# An antibody Fv against a bacterial response regulator domain

The target is a response regulatory domain-containing protein from a Desulfobacteraceae bacterium, and the binder is an antibody Fv. All structures and binding outcomes here come from computation, and none has been measured.

Target sequence: MQDRKSGGHTKKILVVDDQRSQLKLMKQMLKKIGYMAVTVDSAEEAEYILRGEESFLMIITDLKMPWLDGLSFCKKAKIIDPNLKIFALSGFLYDFEMNELEDAGFDGIYEKPINKAQLVEMLNVGIEKSKT

Starting design: VH: DVQLQESGPSLVKPSQTLSLTCSVTGDSVSRESWSWIRKFPGNRLEYMGYVYFDGSTNYNPSLKSRISITRDTSKNQYYLDLNSVTTEDTATYYCANGPFDYWGQGTLVTVSA VL: DIVLTQSPATLSVTPGNSVSLSCRASQSIKKHFHWYQQKSHESPRLLIKYADLLESGIPSRFSGSGSGTDFTLSINSVETEDFGMYFCQQTKGKTATFGGGTKLEIK

A model of the two together, with the target as the first chain:
């Protein structure tokens, strides 16, 4: 699906995960549904990219990463751009209360593994929220 | 603003366990990852380990058999336990957040008989 | 372990002059590299993250450069409050490591 009518937003998705196999999988899944993934293996690199001029339709980030974790990254990213849509995709949605993740500013929270229908749902939520 | 403050004994005997507390204000220990670092006499800094927001840990391999980092979310504190200390563990101990952009003031711990 | 080697160990400078501090990594760490300042009786203070990104509140006379194995901290027109210890740090690996430090002192 082409999204050129959403106010000039790129169809680029920033994908943040310290595991390269997860980055490769997500890139392949997104490509099959018409999106370009820009993948980084650390939240620090993601923050650096966001402080530059490149724009993204949304971010998909893991939570449990070394040094700068996904919760802290989400807070920093929302300070950089409060309108940025950020989704958590994690295999470690352990016993944390969901309000803690929502208080960090996540626009949606998904558990690994994600299937195609869930990924499409995530993208649709991000597109709908960006029309605010 | 996030603030961190170390507390605990300033003197520990060899072979005992060094136990320190980091008290956190301005953020929740359950919403970020938290680190321990130490500075030896002679200005060498050593990362010791950290605890993730979910309670899991990552330790410096050099300390793996002796270190434990835990937390108490109800008190908004996290802890360092270093077992079987020797005089070589004499250092200033710091708590810090995961990306090291907030640090405590540090506490000197001397290991001496 | 990734070893960081800082040079020089001590650098004496007259206020107003400019200096450069060096840190070399034993293997490529891309830009997973940071600079800290520690003055006497204070905790370390993050100056520059990700090799060249100046931390908020740090004076613009500080700048960082480098990628891979060779990194430099530059201080243009050193001021009296700049004297103290400077440490580099890498976070590419699962264990963070620090350089041995450079003492910046008045000439």
């Amino acid at each position: 699906m082409q999204d050129r009518k959403s106010g000039g937003h790129t169809k680029k998705i920033l994908v943040v995960d310290d595991q390269r196999s997860q980055l490769k999988l997500m890139k392949q899944m997104l490509k099959k549904i018409g999106y370009m993934a820009v993948t980084v293996d650390s939240a620090e690199e993601a923050e650096y990219i966001l402080r530059g001029e490149e724009s993204f339709l949304m971010i998909i980030t893991d939570l449990k990463m070394p040094w700068l974790d996904g919760l802290s990254f989400c807070k920093k990213a929302k300070i950089i751009d409060p309108n940025l849509k950020i989704f958590a995709l994690s295999g470690f949605l352990y016993d944390f209360e969901m309000n803690e993740l929502e208080d960090a500013g996540f626009d949606g929270i998904y558990e690994k593994p994600i299937n195609k229908a869930q990924l499409v749902e995530m993208l649709n939520v991000g597109i709908e929220k960006s029309k605010t | 603003d996030v603030q961190l403050q170390e507390s605990g004994p300033s003197l520990v005997k060899p072979s005992q366990t060094l136990s320190l507390t980091c008290s956190v204000t301005g953020d929740s220990v359950s919403r970020e990852s938290w680190s321990w670092i130490r500075k030896f006499p002679g200005n060498r800094l050593e990362y010791m380990g950290y605890v993730y927001f979910d309670g899991s840990t990552n330790y410096n391999p050099s300390l793996k058999s002796r270190i434990s980092i835990t937390r108490d979310t109800s008190k908004n504190q996290y802890y360092l336990d270093l077992n079987s200390v020797t005089t070589e563990d004499t250092a200033t101990y710091y708590c810090a957040n995961g990306p090291f952009d907030y640090w405590g003031q540090g506490t000197l711990v001397t290991v001496s008989a | 372990d990734i070893v960081l080697t800082q040079s020089p160990a001590t650098l004496s400078v007259t206020p107003g002059n400019s200096v450069s501090l060096s840190c070399r990594a034993s293997q490529s760490i891309k830009k997973h590299f940071h600079w800290y300042q520690q003055k006497s009786h204070e905790s370390p203070r993050l100056l520059i993250k990700y090799a060249d990104l100046l931390e908020s509140g740090i004076p613009s006379r500080f700048s960082g450069s480098g990628s891979g194995t060779d990194f430099t901290l530059s201080i243009n027109s050193v001021e009296t409050e700049d004297f103290g210890m400077y440490f580099c740090q890498q976070t590419k690996g699962k264990t963070a490591t620090f350089g041995g430090g450079t003492k910046l002192e008045i000439k």

Binder residues carry the prefix H: (heavy chain) or L: (light chain), and target residues have none. Numbering is sequential along each chain.

The starting design straddles the target loop from L63 to D69. Both chains surround W67, while CDR-H2 gathers around K64. The light chain also lies along the helix bearing E44, E45 and Y48, and CDR-H1 and CDR-H3 reach the helix bearing S72, K75 and K76.

## Trial 1: H:D27L + H:F53M

Following H:D27L + H:F53M, the target is predicted to be bound less well than by the starting design. Position 27 in CDR-H1 merely grazes K75 as aspartate and has no stable contact as leucine. In CDR-H2, H:F53 packs against L63, K64, D69, L71 and F96, of which methionine keeps only F96. Losing the broad ring is the likelier cause, though neither substitution is tested alone.

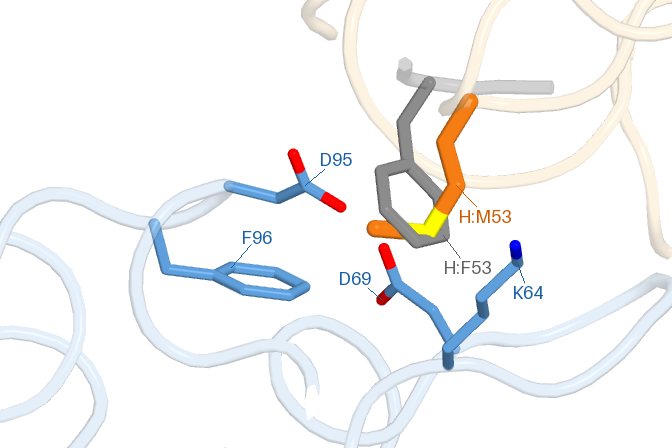
H:F53M near K64, D69 and F96, with the old binder laid onto the new pose, the old side chain gray, the new one orange and target residues blue. Here and below, any dashes link polar atoms that lie close in one sampled model; a bond that most other predictions lack is treated as absent in the text.

## Trial 2: H:R31S + H:Y52R

With H:R31S + H:Y52R in place, the modelled target is engaged far more weakly than by the running best, still the starting design. Serine replaces a like-charge approach to K75 with a hydrogen bond, which looks favorable. At position 52, however, arginine gives up tyrosine's packing on M65 and brings positive charge beside K64, a plausible source of the decline.

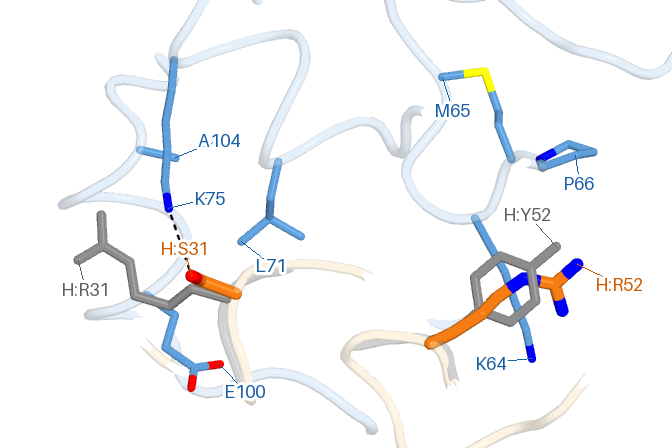
H:R31S and H:Y52R with K64, M65, K75 and E100.

## Trial 3: H:P99S + L:G93R

The H:P99S + L:G93R variant is expected to bind on par with the running best. In CDR-H3, serine turns proline's faint contacts into packing on L68 and a backbone hydrogen bond with W67. In CDR-L3, arginine loses glycine's backbone hydrogen bond to W67. Gain and loss may cancel, and neither substitution is kept.

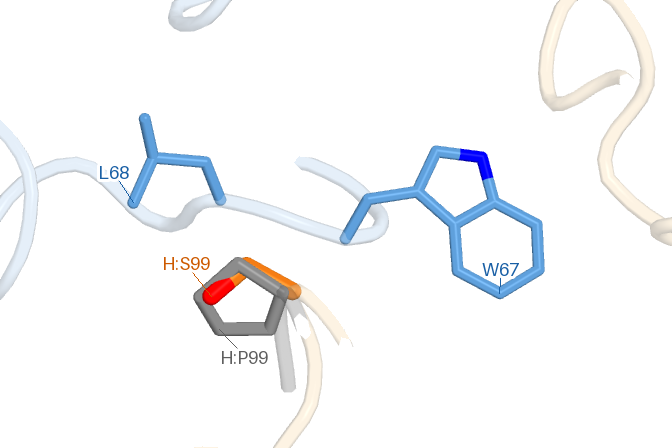
H:P99S beside W67 and L68.

## Trial 4: H:Y52N

Introduce H:Y52N and the prediction is a steep decline in binding. Tyrosine packs against K64 and M65, whereas the asparagine variant cannot be placed reliably on the target. A small amide probably cannot replace the ring's surface.

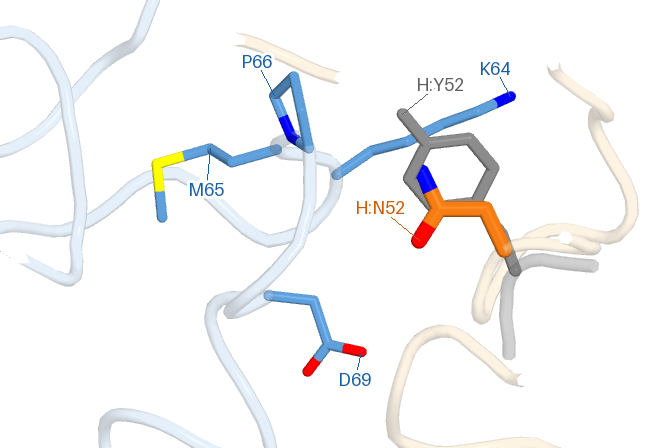
H:Y52N near K64, M65 and P66, with the variant laid onto the earlier pose.

## Trial 5: H:E32H

Following H:E32H, the target should be bound, by prediction, about as well as by the running best. Glutamate only packs on S72. Histidine adds packing on L71 and hydrogen bonds to D69 and S72, while H:R31 gains a salt bridge with E100. The contacts do not explain why this brings no benefit, and glutamate stays.

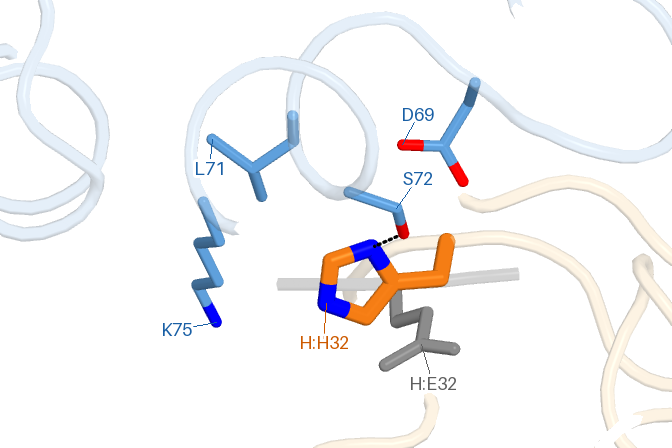
H:E32H among D69, L71, S72 and K75.

## Trial 6: H:S56W + L:K30D

With H:S56W + L:K30D in place, computed binding falls far below that of the running best. Originally H:S56 hydrogen bonds to K64 and L:K30 forms a salt bridge with E45. The variant has no dependable pose. Tryptophan may crowd K64, and aspartate may be repelled by E45, but the effects cannot be separated.

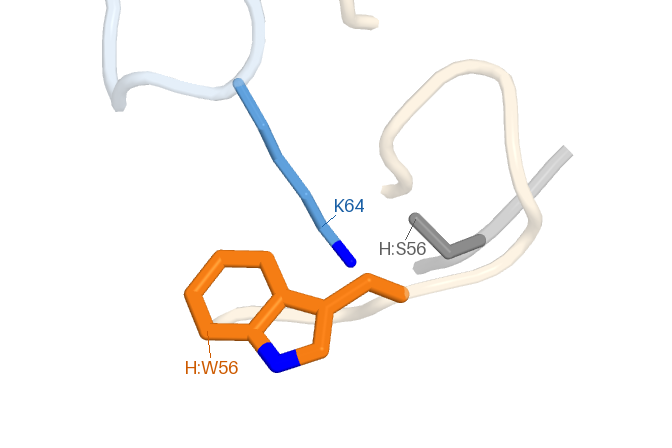
H:S56W beside K64.

## Trial 7: L:Y50E

The L:Y50E variant is predicted to bind more weakly than the running best. This CDR-L2 tyrosine lies across E44, E45 and Y48. Glutamate retains only E44, and the hydrogen bond from L:K31 to Y48 disappears. Despite new heavy-chain contacts, a carboxylate seems a poor replacement for a ring on this acidic helix.

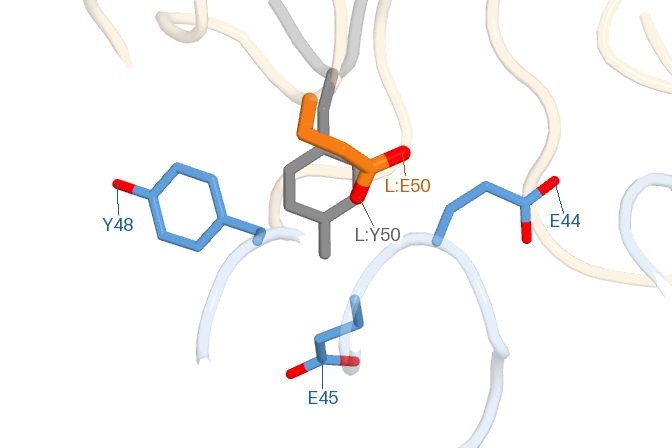
L:Y50E against E44, E45 and Y48.

## Trial 8: H:Y50K + H:S56D

Introduce H:Y50K + H:S56D and the modelled result is an improvement in binding. Tyrosine at position 50 packs on P66 and W67; lysine still touches W67 and hydrogen bonds to the P66 backbone. Aspartate at 56 turns serine's hydrogen bond with K64 into a salt bridge, with packing as well. Both suit the local chemistry, so the credit belongs to the pair, which enters the running best.

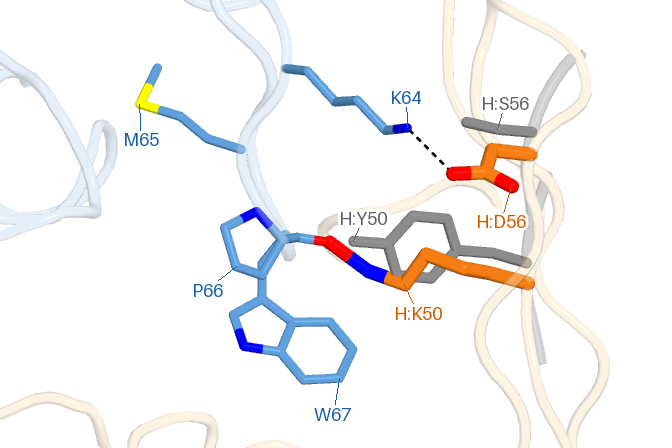
H:Y50K and H:S56D along K64, M65, P66 and W67.

## Trial 9: H:S33K

Following H:S33K, the target is expected to be bound far less well than by the new running best. Serine here only brushes W67 and D69, yet with lysine no convincing complex emerges. Although D69 offers an opposite charge, there is probably too little room for a long side chain.

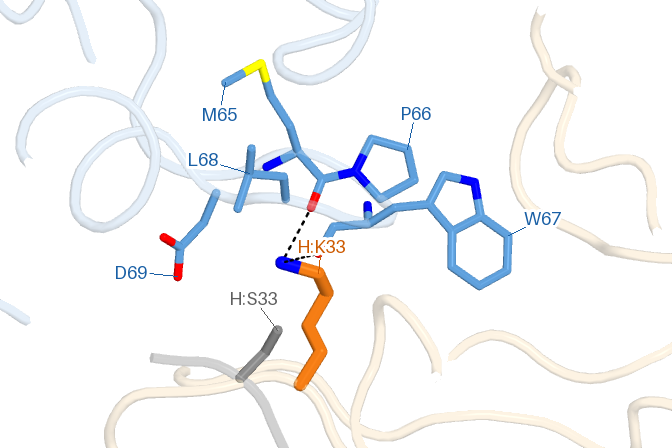
H:S33K beside W67, L68 and D69.

## Trial 10: H:D101E

With H:D101E in place, the target is predicted to be engaged better than by the running best. Both acids form a salt bridge from CDR-H3 to K76. Elsewhere, H:S33 hydrogen bonds to D69, and H:F53 and H:D54 gain packing on L93, while some packing on P66 and W67 is lost. The longer side chain may let the Fv settle differently without breaking the bridge. It is carried forward.

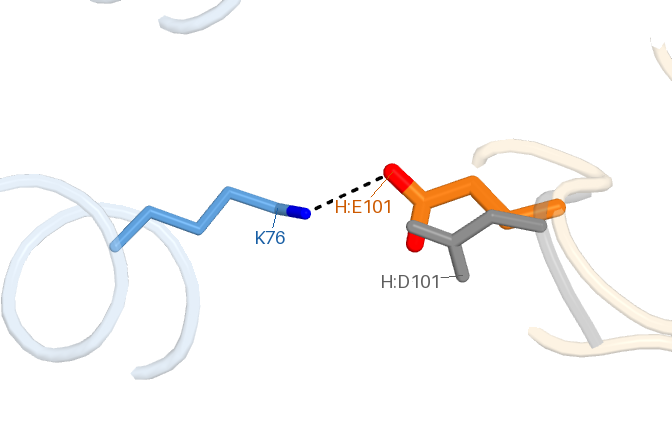
H:D101E facing K76.

## Trial 11: H:Y52W + H:D54E

The H:Y52W + H:D54E variant is computed to bind far more weakly than the running best. Tryptophan extends tyrosine's K64 contact to M65 and P66. Glutamate keeps the salt bridge with K64 but loses aspartate's packing on L93 and Y94 and its hydrogen bonds to the backbone of Y94 and D95. The bond from H:S33 to D69 also goes. Either enlargement could be disturbing a close fit.

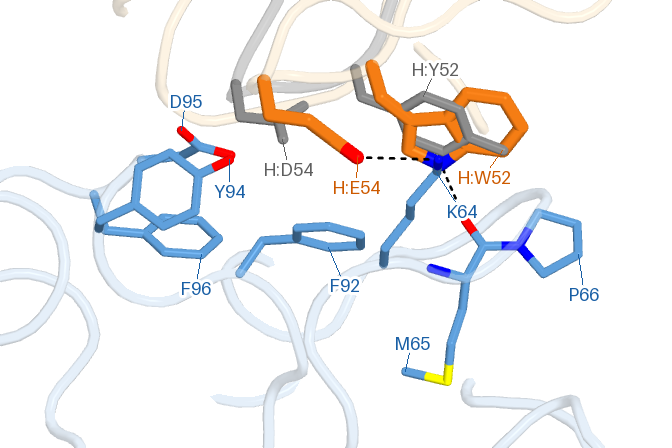
H:Y52W and H:D54E among K64, M65, P66, Y94 and D95.

## Trial 12: H:R31S

Introduce H:R31S alone and predicted binding improves. In the running best, arginine packs on E100 and forms a salt bridge with it. Serine gives this up for a backbone hydrogen bond to K75, perhaps fitting better near that lysine because it is small and uncharged. It is kept, and its benefit here points to H:Y52R as the liability in trial 2, although the background differs.

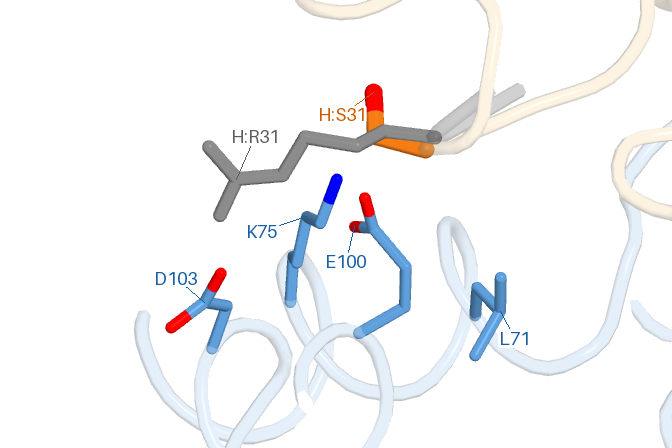
H:R31S near L71, K75 and E100.

## Trial 13: H:S31V + L:K30V

Following H:S31V + L:K30V, modelled binding is far poorer than for the running best. Beforehand, H:S31 bonds to K75 through its backbone, and L:K30 bridges D41 and E45. The variant's placement is uncertain. Valine cannot pair with those acids, and its branching might hinder position 31. As in trial 6, replacing L:K30 accompanies a large decline without being isolated.

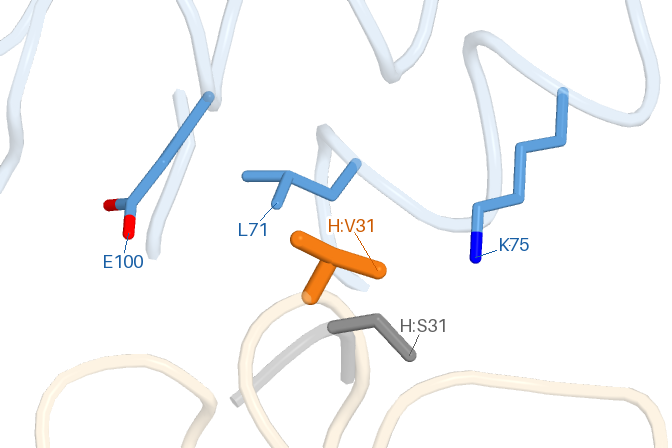
H:S31V near L71, K75 and E100.

## Trial 14: H:D56S

With H:D56S in place, the target is expected to be engaged less well than by the running best. Aspartate forms a salt bridge with K64 and packs on K64 and Y94, whereas serine offers just a hydrogen bond to K64. This reversion shows that the aspartate contributes in its own right, probably through charge, and leaves the contribution of H:K50 unresolved.

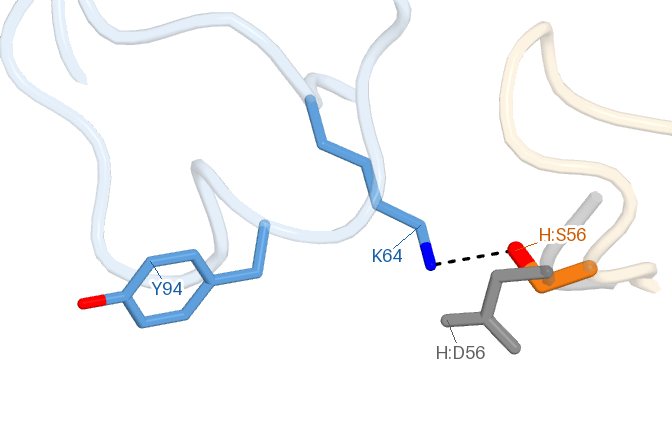
H:D56S beside K64 and Y94.

## Trial 15: H:D54Y

The H:D54Y variant is predicted to show weaker binding than the running best. Tyrosine packs on K64 and F96 but forfeits aspartate's salt bridge and its hold on L93, Y94 and D95. Together with trial 11, this suggests that the site needs both negative charge and a short side chain.

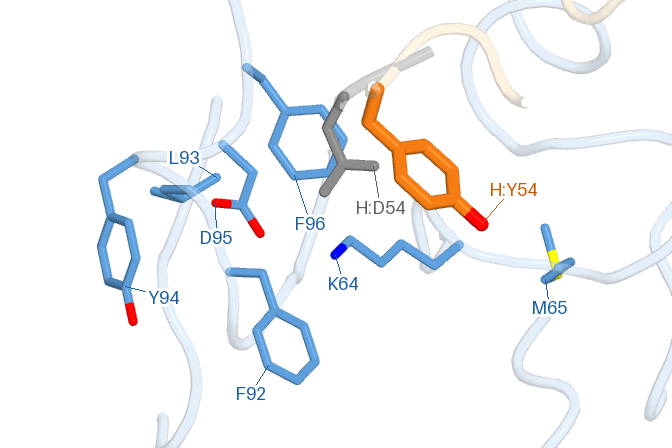
H:D54Y among K64, L93, Y94, D95 and F96.

## What this target wants from a binder

The best design overall comes from trial 12 and carries H:R31S + H:Y50K + H:S56D + H:D101E. It is predicted to bind far better than the starting design, with a confidently modelled interface.

Final design: VH: DVQLQESGPSLVKPSQTLSLTCSVTGDSVSSESWSWIRKFPGNRLEYMGKVYFDGDTNYNPSLKSRISITRDTSKNQYYLDLNSVTTEDTATYYCANGPFEYWGQGTLVTVSA VL: DIVLTQSPATLSVTPGNSVSLSCRASQSIKKHFHWYQQKSHESPRLLIKYADLLESGIPSRFSGSGSGTDFTLSINSVETEDFGMYFCQQTKGKTATFGGGTKLEIK

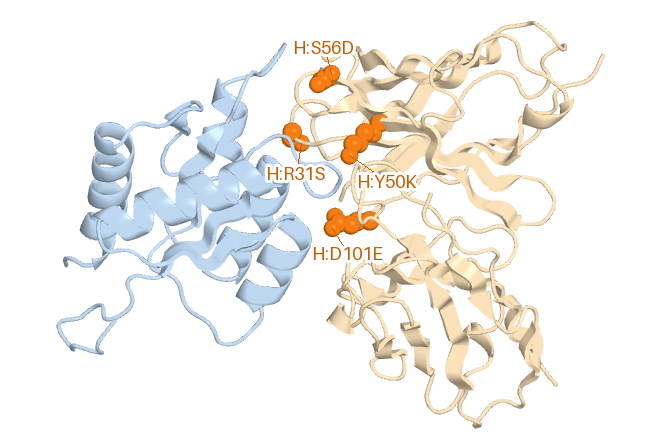
The whole final complex, with the target pale blue, the binder pale orange and the side chains that differ from the start as orange spheres.

The predictions favor acids facing the target's lysines: aspartates at H:54 and H:56 for K64, and glutamate at H:101 for K76. They favor aromatic rings at H:Y52 against K64, at H:F53 against L63, L71, L93 and F96, and at L:Y50 across E44, E45 and Y48. Small serines suit H:31 and H:33. H:K50 bonds to the P66 backbone and L:K30 pairs with D41 and E45, though neither is tested alone. W67 remains enclosed by H:Y47, H:P99, H:F100 and CDR-L3.

The same predictions argue against positive charge beside K64, acids facing E44 and E45, and added bulk at H:33 or H:54. Extra contacts alone do not ensure better predicted binding; charge and size need to match the site.